Side-chain edits in a minibinder modelled against a YCII-related domain protein

The binder covers the exposed face of a short helix near the target's N terminus, its flanking loops, and a neighbouring stretch of loop and strand near the C terminus. This surface is largely nonpolar, with acidic side chains along one side. The target is a YCII-related domain-containing protein from Sphingomonadales, possibly one domain of a longer chain. All structures and outcomes here come from computed predictions, and no affinity is measured.

Target sequence: MTATGWKLDPACRELLLDLFPPHWHDMIADHITLAGHAAKDAPLPTETTATVIGHADDGEGLEALVVAIAGSAKRPDGSIFHITWSLDRALGRKAVESNELLTRDGWRPLAVPIEITIIPARF

Starting binder sequence, 66 residues: NKNEKQYNILLSIIEKFKKTYPPFAGELEELKAKLKASGLNAETLKEIRKALREYIEAAYEEEKRR

Predicted complex (target, then binder):
Amino acid sequence: MTATGWKLDPACRELLLDLFPPHWHDMIADHITLAGHAAKDAPLPTETTATVIGHADDGEGLEALVVAIAGSAKRPDGSIFHITWSLDRALGRKAVESNELLTRDGWRPLAVPIEITIIPARF
Amino acid sequence: NKNEKQYNILLSIIEKFKKTYPPFAGELEELKAKLKASGLNAETLKEIRKALREYIEAAYEEEKRR
């Protein structure tokens, strides 16, 4: 079982970490998932830019940045493109919970969207 | 080439902020000048990233008042 999506360009990742310092102890800031249970031969996505448009933090150990890709924050399945930013493993938080956080609680729109480079990948 | 990529992103952010938040335009023009004078120096770029974080937070607080 393979996930497909994008990794963050390292220079963009460094920049974003300074603009949005991780709130919780366990920094993730790693990737954007397109499909979490893709066939082993599923094609990689072709987009190489994303726009950071939002920030969410539940105050209980989970933080994410919301992104738009090709003009939309919605994945094909209707869930929300995001980068799990930081989490607190001691509170039992896991990256997959970002999907529920964004769906139930929404996010805070950024005052100025930030365009970044992303790299298609399997992981 | 990492510093050049960050320079271009920072320049884009500063220009968007100047257009979106006119009261900050003077301070953002000074930040733009610092960016252009940076010589792609990593420590200077980091200072600019940290300054932009402060403007991002300030802009958010302004929008909450509206």

The binder meets the target mainly through its helices 1 and 3. Each mutant is made from, and compared with, the best design so far, called the reference. Edited residues always belong to the binder, and the partners they touch belong to the target.

The first mutant is Lys2→Glu + Arg49→Asp + Arg53→Leu. Lys2, in helix 1, forms a salt bridge with target Glu14. In helix 3, Arg49 lies against target Leu15 and pairs with Asp18, while Arg53 rests on Leu19 and Pro21. For this binder, the edits are predicted to hinder binding severely. No reliable pose emerges, plausibly because two new carboxylates face an already acidic surface.

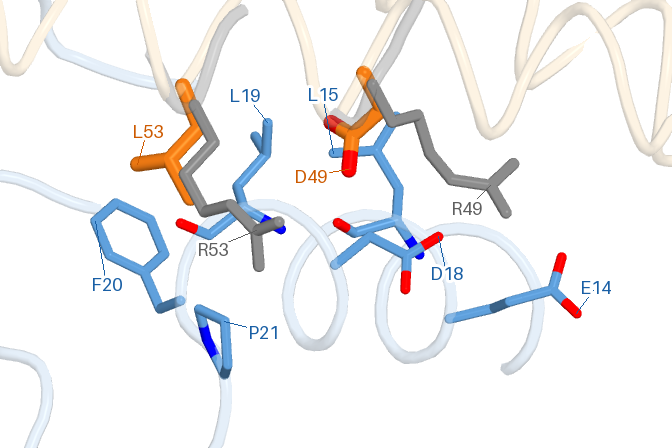
Arg49→Asp and Arg53→Leu on the reference pose near target Leu15, Asp18, Leu19 and Pro21, with old side chains gray, new ones orange and target residues blue. Each close-up shows one of several predicted models, with close polar atoms joined by dashes; the text goes by what most predictions agree on, which may be fewer bonds.

In Gln6→Ile + Arg49→Tyr + Glu63→Tyr, the original Gln6 hydrogen-bonds to target Glu14 and the Ala11 backbone, Arg49 pairs with Asp18, and Glu63 grazes Ala111. For this mutant, the predicted affinity declines sharply. Its placement is uncertain. Isoleucine cannot make glutamine's side-chain hydrogen bonds and tyrosine may be too bulky at 49, but the effects are not separated.

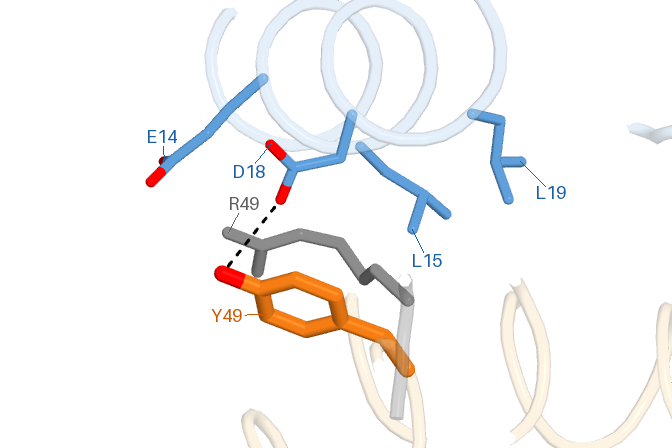
Arg49→Tyr beside target Glu14, Leu15, Asp18 and Leu19.

Ile13→Val + Phe17→Leu changes two helix 1 residues that rest on target Ile114 and Val112, respectively. As a result of these edits, predicted affinity increases, and the mutant becomes the reference. Val13 and Leu17 keep the same partners. Smaller nonpolar side chains may let the helix settle more comfortably against the target, although either edit could be responsible.

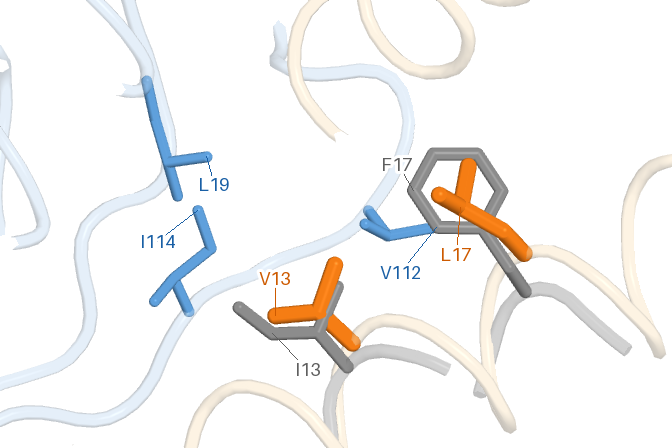
Ile13→Val and Phe17→Leu with target Leu19, Val112 and Ile114.

Leu10→Arg + Arg49→Met + Leu52→Glu replaces two residues that touch target Leu15, along with Leu52, which brushes Leu19. In simulations of the complex, this mutant is predicted to bind far less favorably than the reference. The model cannot place it with confidence. A likely cost is bringing charges at 10 and 52 against the target's leucines, where they would be poorly solvated.

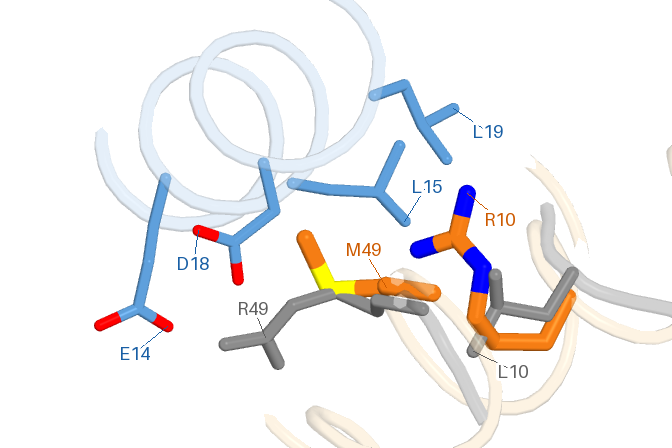
Arg49→Met and Leu10→Arg on the reference pose, near target Glu14, Leu15, Asp18 and Leu19.

Gln6→Asn + Arg49→Lys shortens the glutamine that hydrogen-bonds to target Ala11 and Glu14, and swaps the cation paired with Asp18. These edits are predicted to hinder binding. Lys49 keeps the salt bridge, but Asn6 touches only Leu15, and binder Ile56 leaves target Leu19. Asparagine is probably too short to reach glutamine's polar partners.

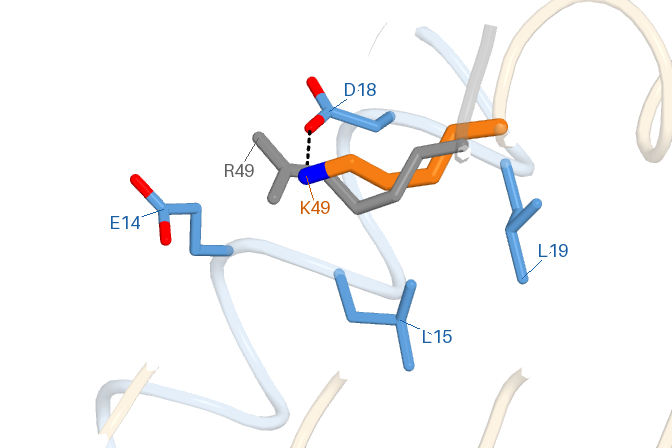
Arg49→Lys beside target Glu14, Leu15, Asp18 and Leu19.

Leu10→Arg + Lys16→Met + Tyr21→Arg spans helix 1 and the following loop. Leu10 contacts target Leu15, Lys16 lies on Val112 and hydrogen-bonds to the Pro113 backbone, and Tyr21 covers Ala111. The computed affinity of this mutant declines steeply, and no dependable pose is found. Methionine lacks lysine's hydrogen-bond donor, and both arginines bring charge to nonpolar partners, so several causes are possible.

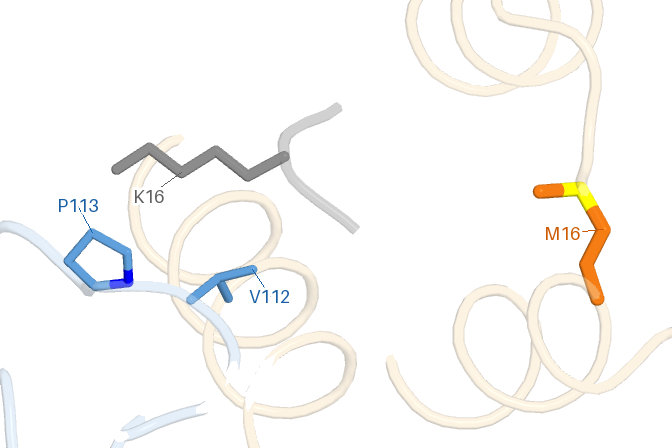
Lys16→Met on the reference pose, beside target Val112 and Pro113.

Ile9→Glu + Leu17→Val + Arg49→Lys alters Ile9 on target Leu15, Leu17 on Val112, and the arginine that pairs with Asp18. As a result, predicted affinity decreases greatly. The binding mode is left unresolved. Glutamate is a poor partner for leucine, and valine, branched close to the backbone, may fit position 17 badly.

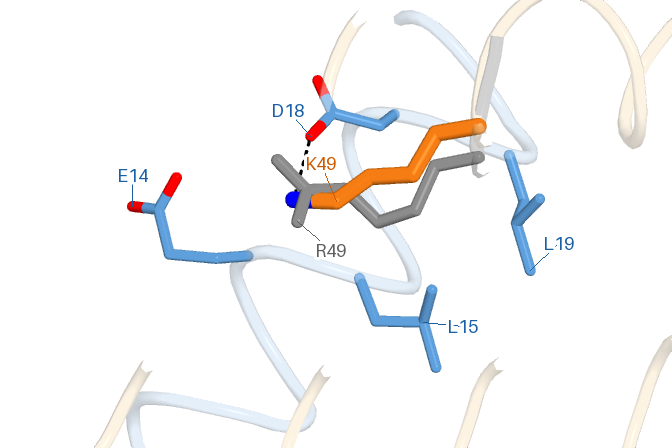
Arg49→Lys with target Glu14, Leu15, Asp18 and Leu19.

In Ile9→Val + Gly39→Asn + Arg49→Gln, the outgoing Ile9 and Arg49 both touch target Leu15, Arg49 also pairs with Asp18, and the loop residue Gly39 has no lasting target contact. The modelled mutant binds less favorably than the reference. Val9 and Gln49 retain the packing, and although the salt bridge at 49 goes, binder Lys46 now pairs with target Glu14 and Asp18. The contacts do not clearly explain the decline.

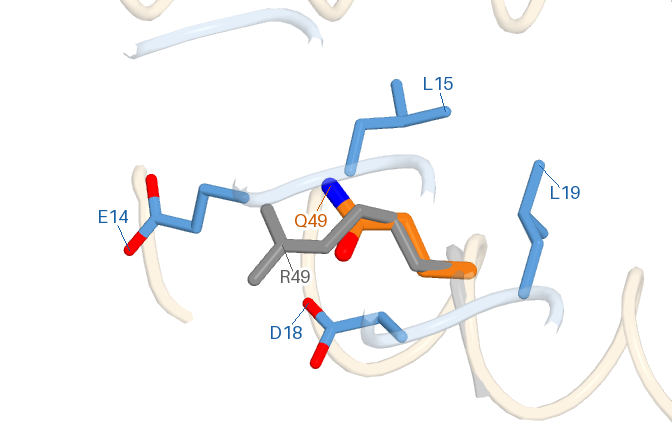
Arg49→Gln near target Glu14, Leu15, Asp18 and Leu19.

Lys5→Asp + Thr20→Ile + Ala59→Glu replaces the lysine paired with target Asp9 and two residues that skim Val112 and Ala111, respectively. For this binder, the combination is predicted to hinder binding strongly. Asp5 sits close to the like charge of Asp9, while Ile20 and Glu59 both contact Ala111 and binder Tyr21 loses it. Repulsion and displacement of the tyrosine probably outweigh the new salt bridges that form elsewhere.

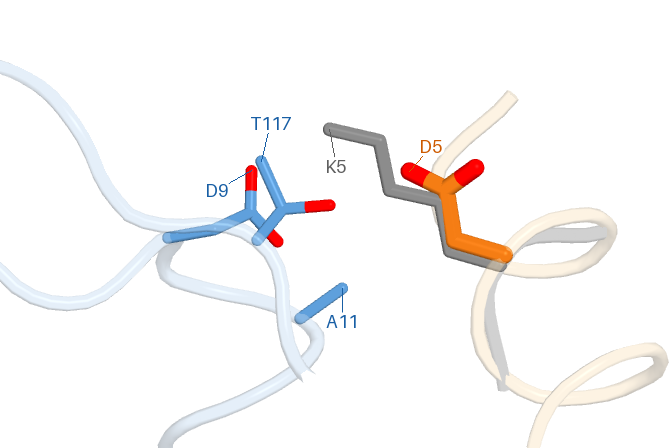
Lys5→Asp near target Asp9, Ala11 and Thr117.

Glu62→Trp + Glu63→Lys changes two residues near the end of helix 3, neither in steady contact with the target. For this mutant, the predicted affinity improves, and it becomes the reference. Neither new side chain makes a steady contact either, so the gain has no direct structural explanation. Removing negative charge may suit the acidic target surface.

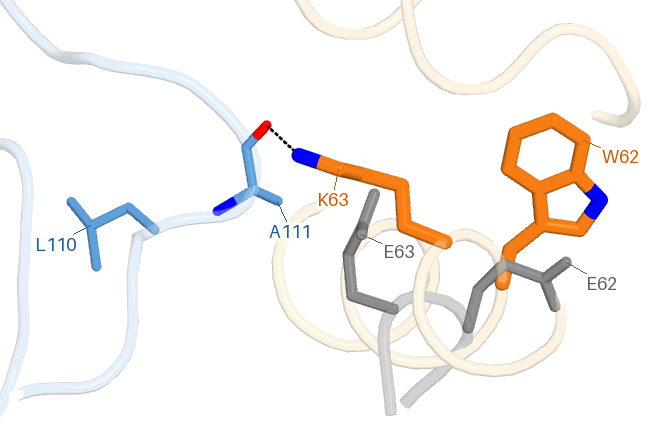
Glu62→Trp and Glu63→Lys with target Leu110 and Ala111.

Leu17→Ile + Arg49→Glu replaces the leucine on target Val112 and the arginine on Leu15 and Asp18. As a result of the pair, computed affinity decreases sharply. No pose is well supported. Glu49 would be expected to repel Asp18, and isoleucine shares valine's branching near the backbone, which may be unwelcome at 17.

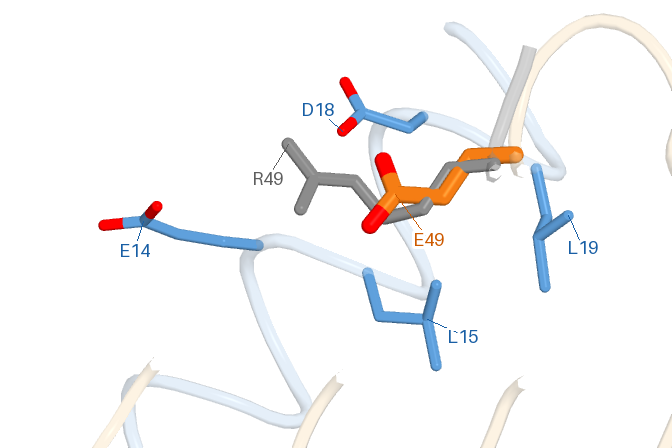
Arg49→Glu beside target Glu14, Leu15, Asp18 and Leu19.

In Lys5→Arg + Leu17→Asp, the original Lys5 touches target Cys12 and pairs with Asp9, while Leu17 rests on Val112. In simulation, this mutant is predicted to bind much less favorably than the reference. Arg5 preserves the salt bridge, but Asp17 puts a carboxylate against Val112, and binder Lys16 loses its hydrogen bond to target Pro113. The aspartate is the likelier cause, since it also tends to destabilize helices.

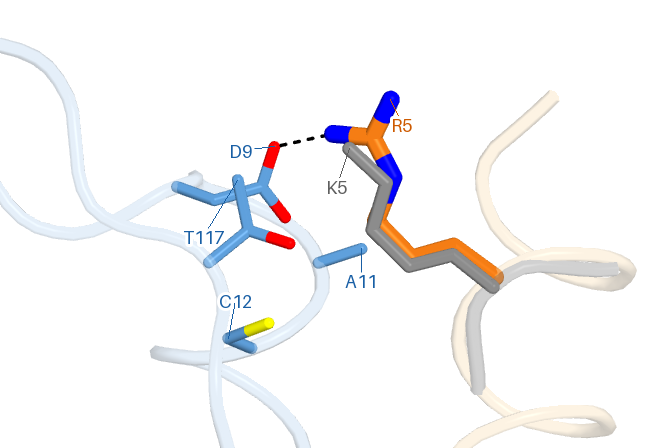
Lys5→Arg with target Asp9, Ala11, Cys12 and Thr117.

Lys16→Ser + Leu52→Pro removes the lysine that reaches past target Val112 to the Pro113 backbone and the leucine that brushes Leu19. These edits are expected to hinder binding. Ser16 still touches Val112 but makes no hydrogen bond to Pro113. Pro52 meets Leu19 while binder Ile56 loses it, possibly because proline distorts helix 3.

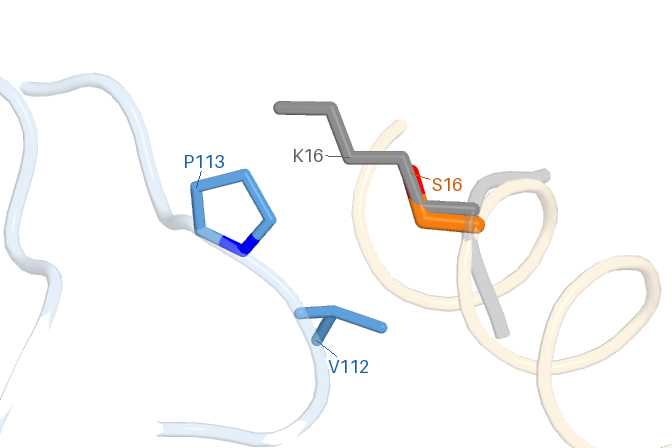
Lys16→Ser beside target Val112 and Pro113.

Lys46→Trp + Arg53→Gln changes two basic residues in helix 3, with Lys46 lightly touching target Asp18 and Arg53 lying across Leu19 and Pro21. The mutant's predicted affinity declines markedly. Both replacements keep the same partners, so the contacts say little about why. Losing positive charge near Asp18 is one possibility.

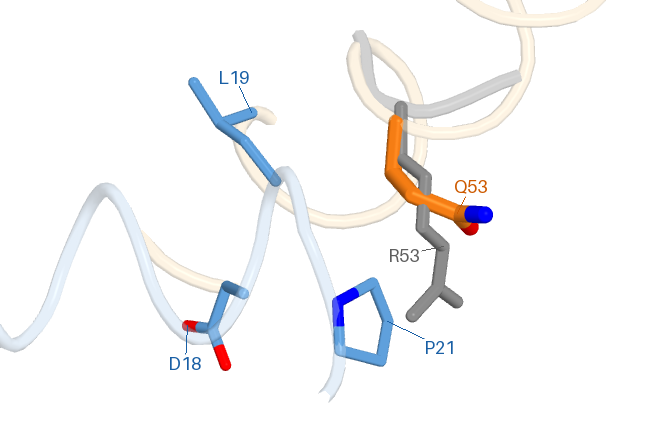
Arg53→Gln near target Asp18, Leu19 and Pro21.

Leu10→Phe + Thr20→Leu enlarges the residue on target Leu15 and the one at the fringe of Ala111 and Val112. As a result, modelled affinity decreases greatly, and the binder has no reliable placement. Like the earlier isoleucine, a larger nonpolar residue at 20 may crowd the target loop, though this mutant alone cannot clear Phe10.

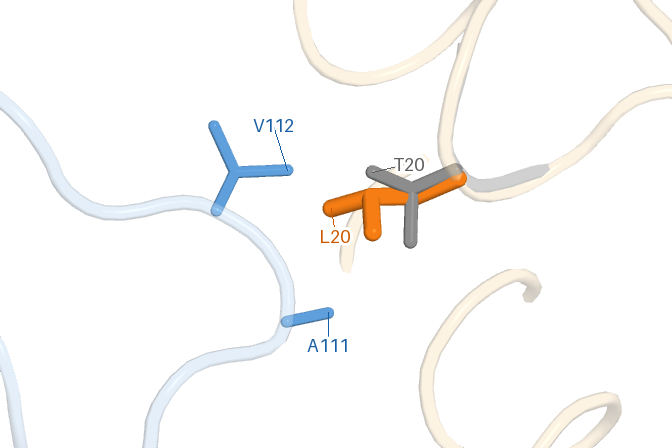
Thr20→Leu beside target Ala111 and Val112.

In Gln6→His + Lys18→Ile + Arg49→Ala, the outgoing Gln6 hydrogen-bonds to target Ala11 and Glu14, Lys18 has no steady target contact, and Arg49 touches Leu15 and pairs with Asp18. In simulations of the complex, this mutant is predicted to bind more favorably than the reference, which it now replaces. His6 keeps the hydrogen bond to the Ala11 backbone and lies against Ala11, Glu14 and Leu15. Ala49 hardly reaches the target, while binder Lys46 moves against Asp18. The salt bridge at 49 is therefore dispensable in this setting. The histidine ring may fit well and alanine may relieve crowding, but no single edit can be credited.

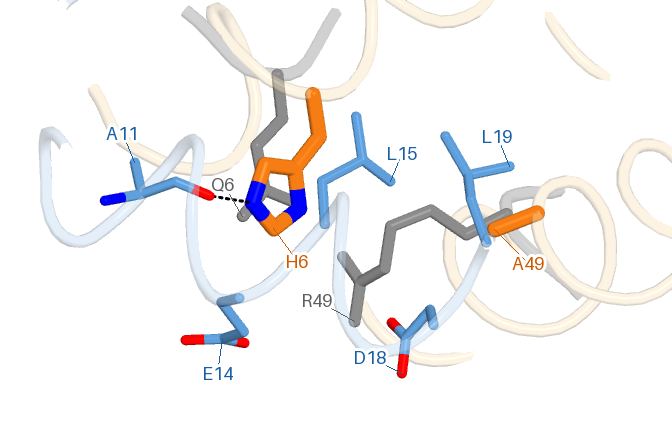
Gln6→His and Arg49→Ala with target Ala11, Glu14, Leu15, Asp18 and Leu19.

Lys5→Arg + Leu10→Phe replaces the lysine on target Asp9 and Ala11 and the leucine on Leu15. For this binder, the pair is predicted to be roughly binding-neutral, and the reference is kept. Arg5 retains the salt bridge and adds a hydrogen bond to Thr117, while Phe10 reaches Leu19 as well as Leu15. Both seem tolerated, probably because each conserves the original chemistry. This points to Asp17 and Leu20 in the earlier losses involving these edits, although the reference has since changed.

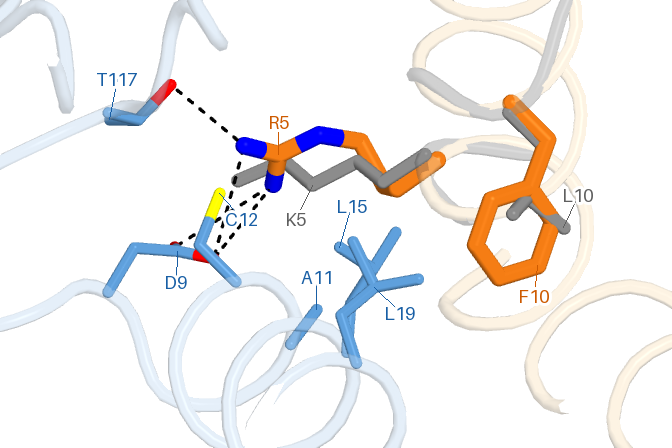
Lys5→Arg and Leu10→Phe with target Asp9, Ala11, Leu15, Leu19 and Thr117.

Lys16→Arg + Ala49→Phe + Tyr60→Gln alters the lysine hydrogen-bonded to target Pro113, the alanine near Leu15 and Asp18, and the tyrosine lying on Arg108. For this mutant, the computed affinity declines steeply. Arg16 touches Val112 and Pro113 without the hydrogen bond, Phe49 presses on Leu15 and Asp18, and Gln60 shifts to Leu110 and Ala111. Binder Glu57 also loses its salt bridge to target Arg108. The new contacts apparently fail to make up for the lost ones.

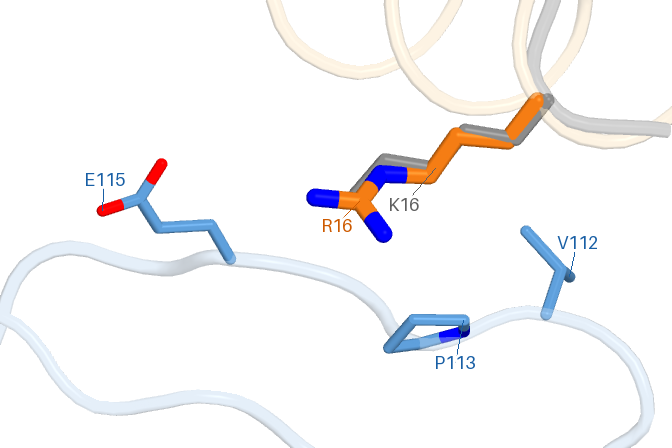
Lys16→Arg near target Val112, Pro113 and Glu115.

The best design overall carries Gln6→His + Ile13→Val + Phe17→Leu + Lys18→Ile + Arg49→Ala + Glu62→Trp + Glu63→Lys. It is predicted to bind far better than the starting design, with a confidently modelled interface.

Final binder sequence: NKNEKHYNILLSVIEKLIKTYPPFAGELEELKAKLKASGLNAETLKEIAKALREYIEAAYEWKKRR

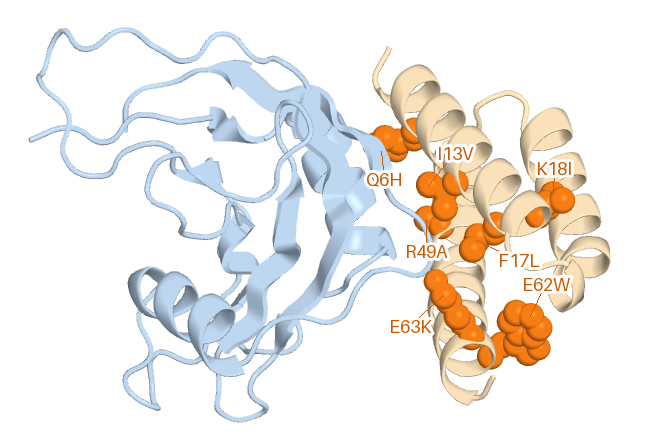
The whole final complex, with the target pale blue, the binder pale orange and side chains that differ from the start as orange spheres.

Because every mutant combines edits, preferences at single positions remain inferences. The predictions favor a nonpolar centre, with binder positions 9 and 10 on target Leu15, Leu52 on Leu19, and the modestly sized Val13 and Leu17 on Ile114 and Val112. Position 10 appears to accept leucine or phenylalanine. At 6, they favor a side chain that covers Leu15 and still hydrogen-bonds to the Ala11 backbone, as histidine does.

Around this centre, the predictions favor positive charge facing the target's acids: binder Lys2 at Glu14, lysine or arginine at 5 by Asp9, and Lys46 at Asp18, with Arg53 extending over Leu19 and Pro21. Alanine suffices at 49. Along the target's C-terminal loop, they favor keeping binder Lys16 and Tyr21 for their backbone hydrogen bonds to Pro113 and Ala111, and Glu57 and Tyr60 against Arg108. They disfavor combinations that put acids at binder positions 2, 5 or 49, charges at 9, 10, 17 or 52, valine or isoleucine at 17, larger nonpolar residues at 20, aromatic rings at 49, or proline within helix 3.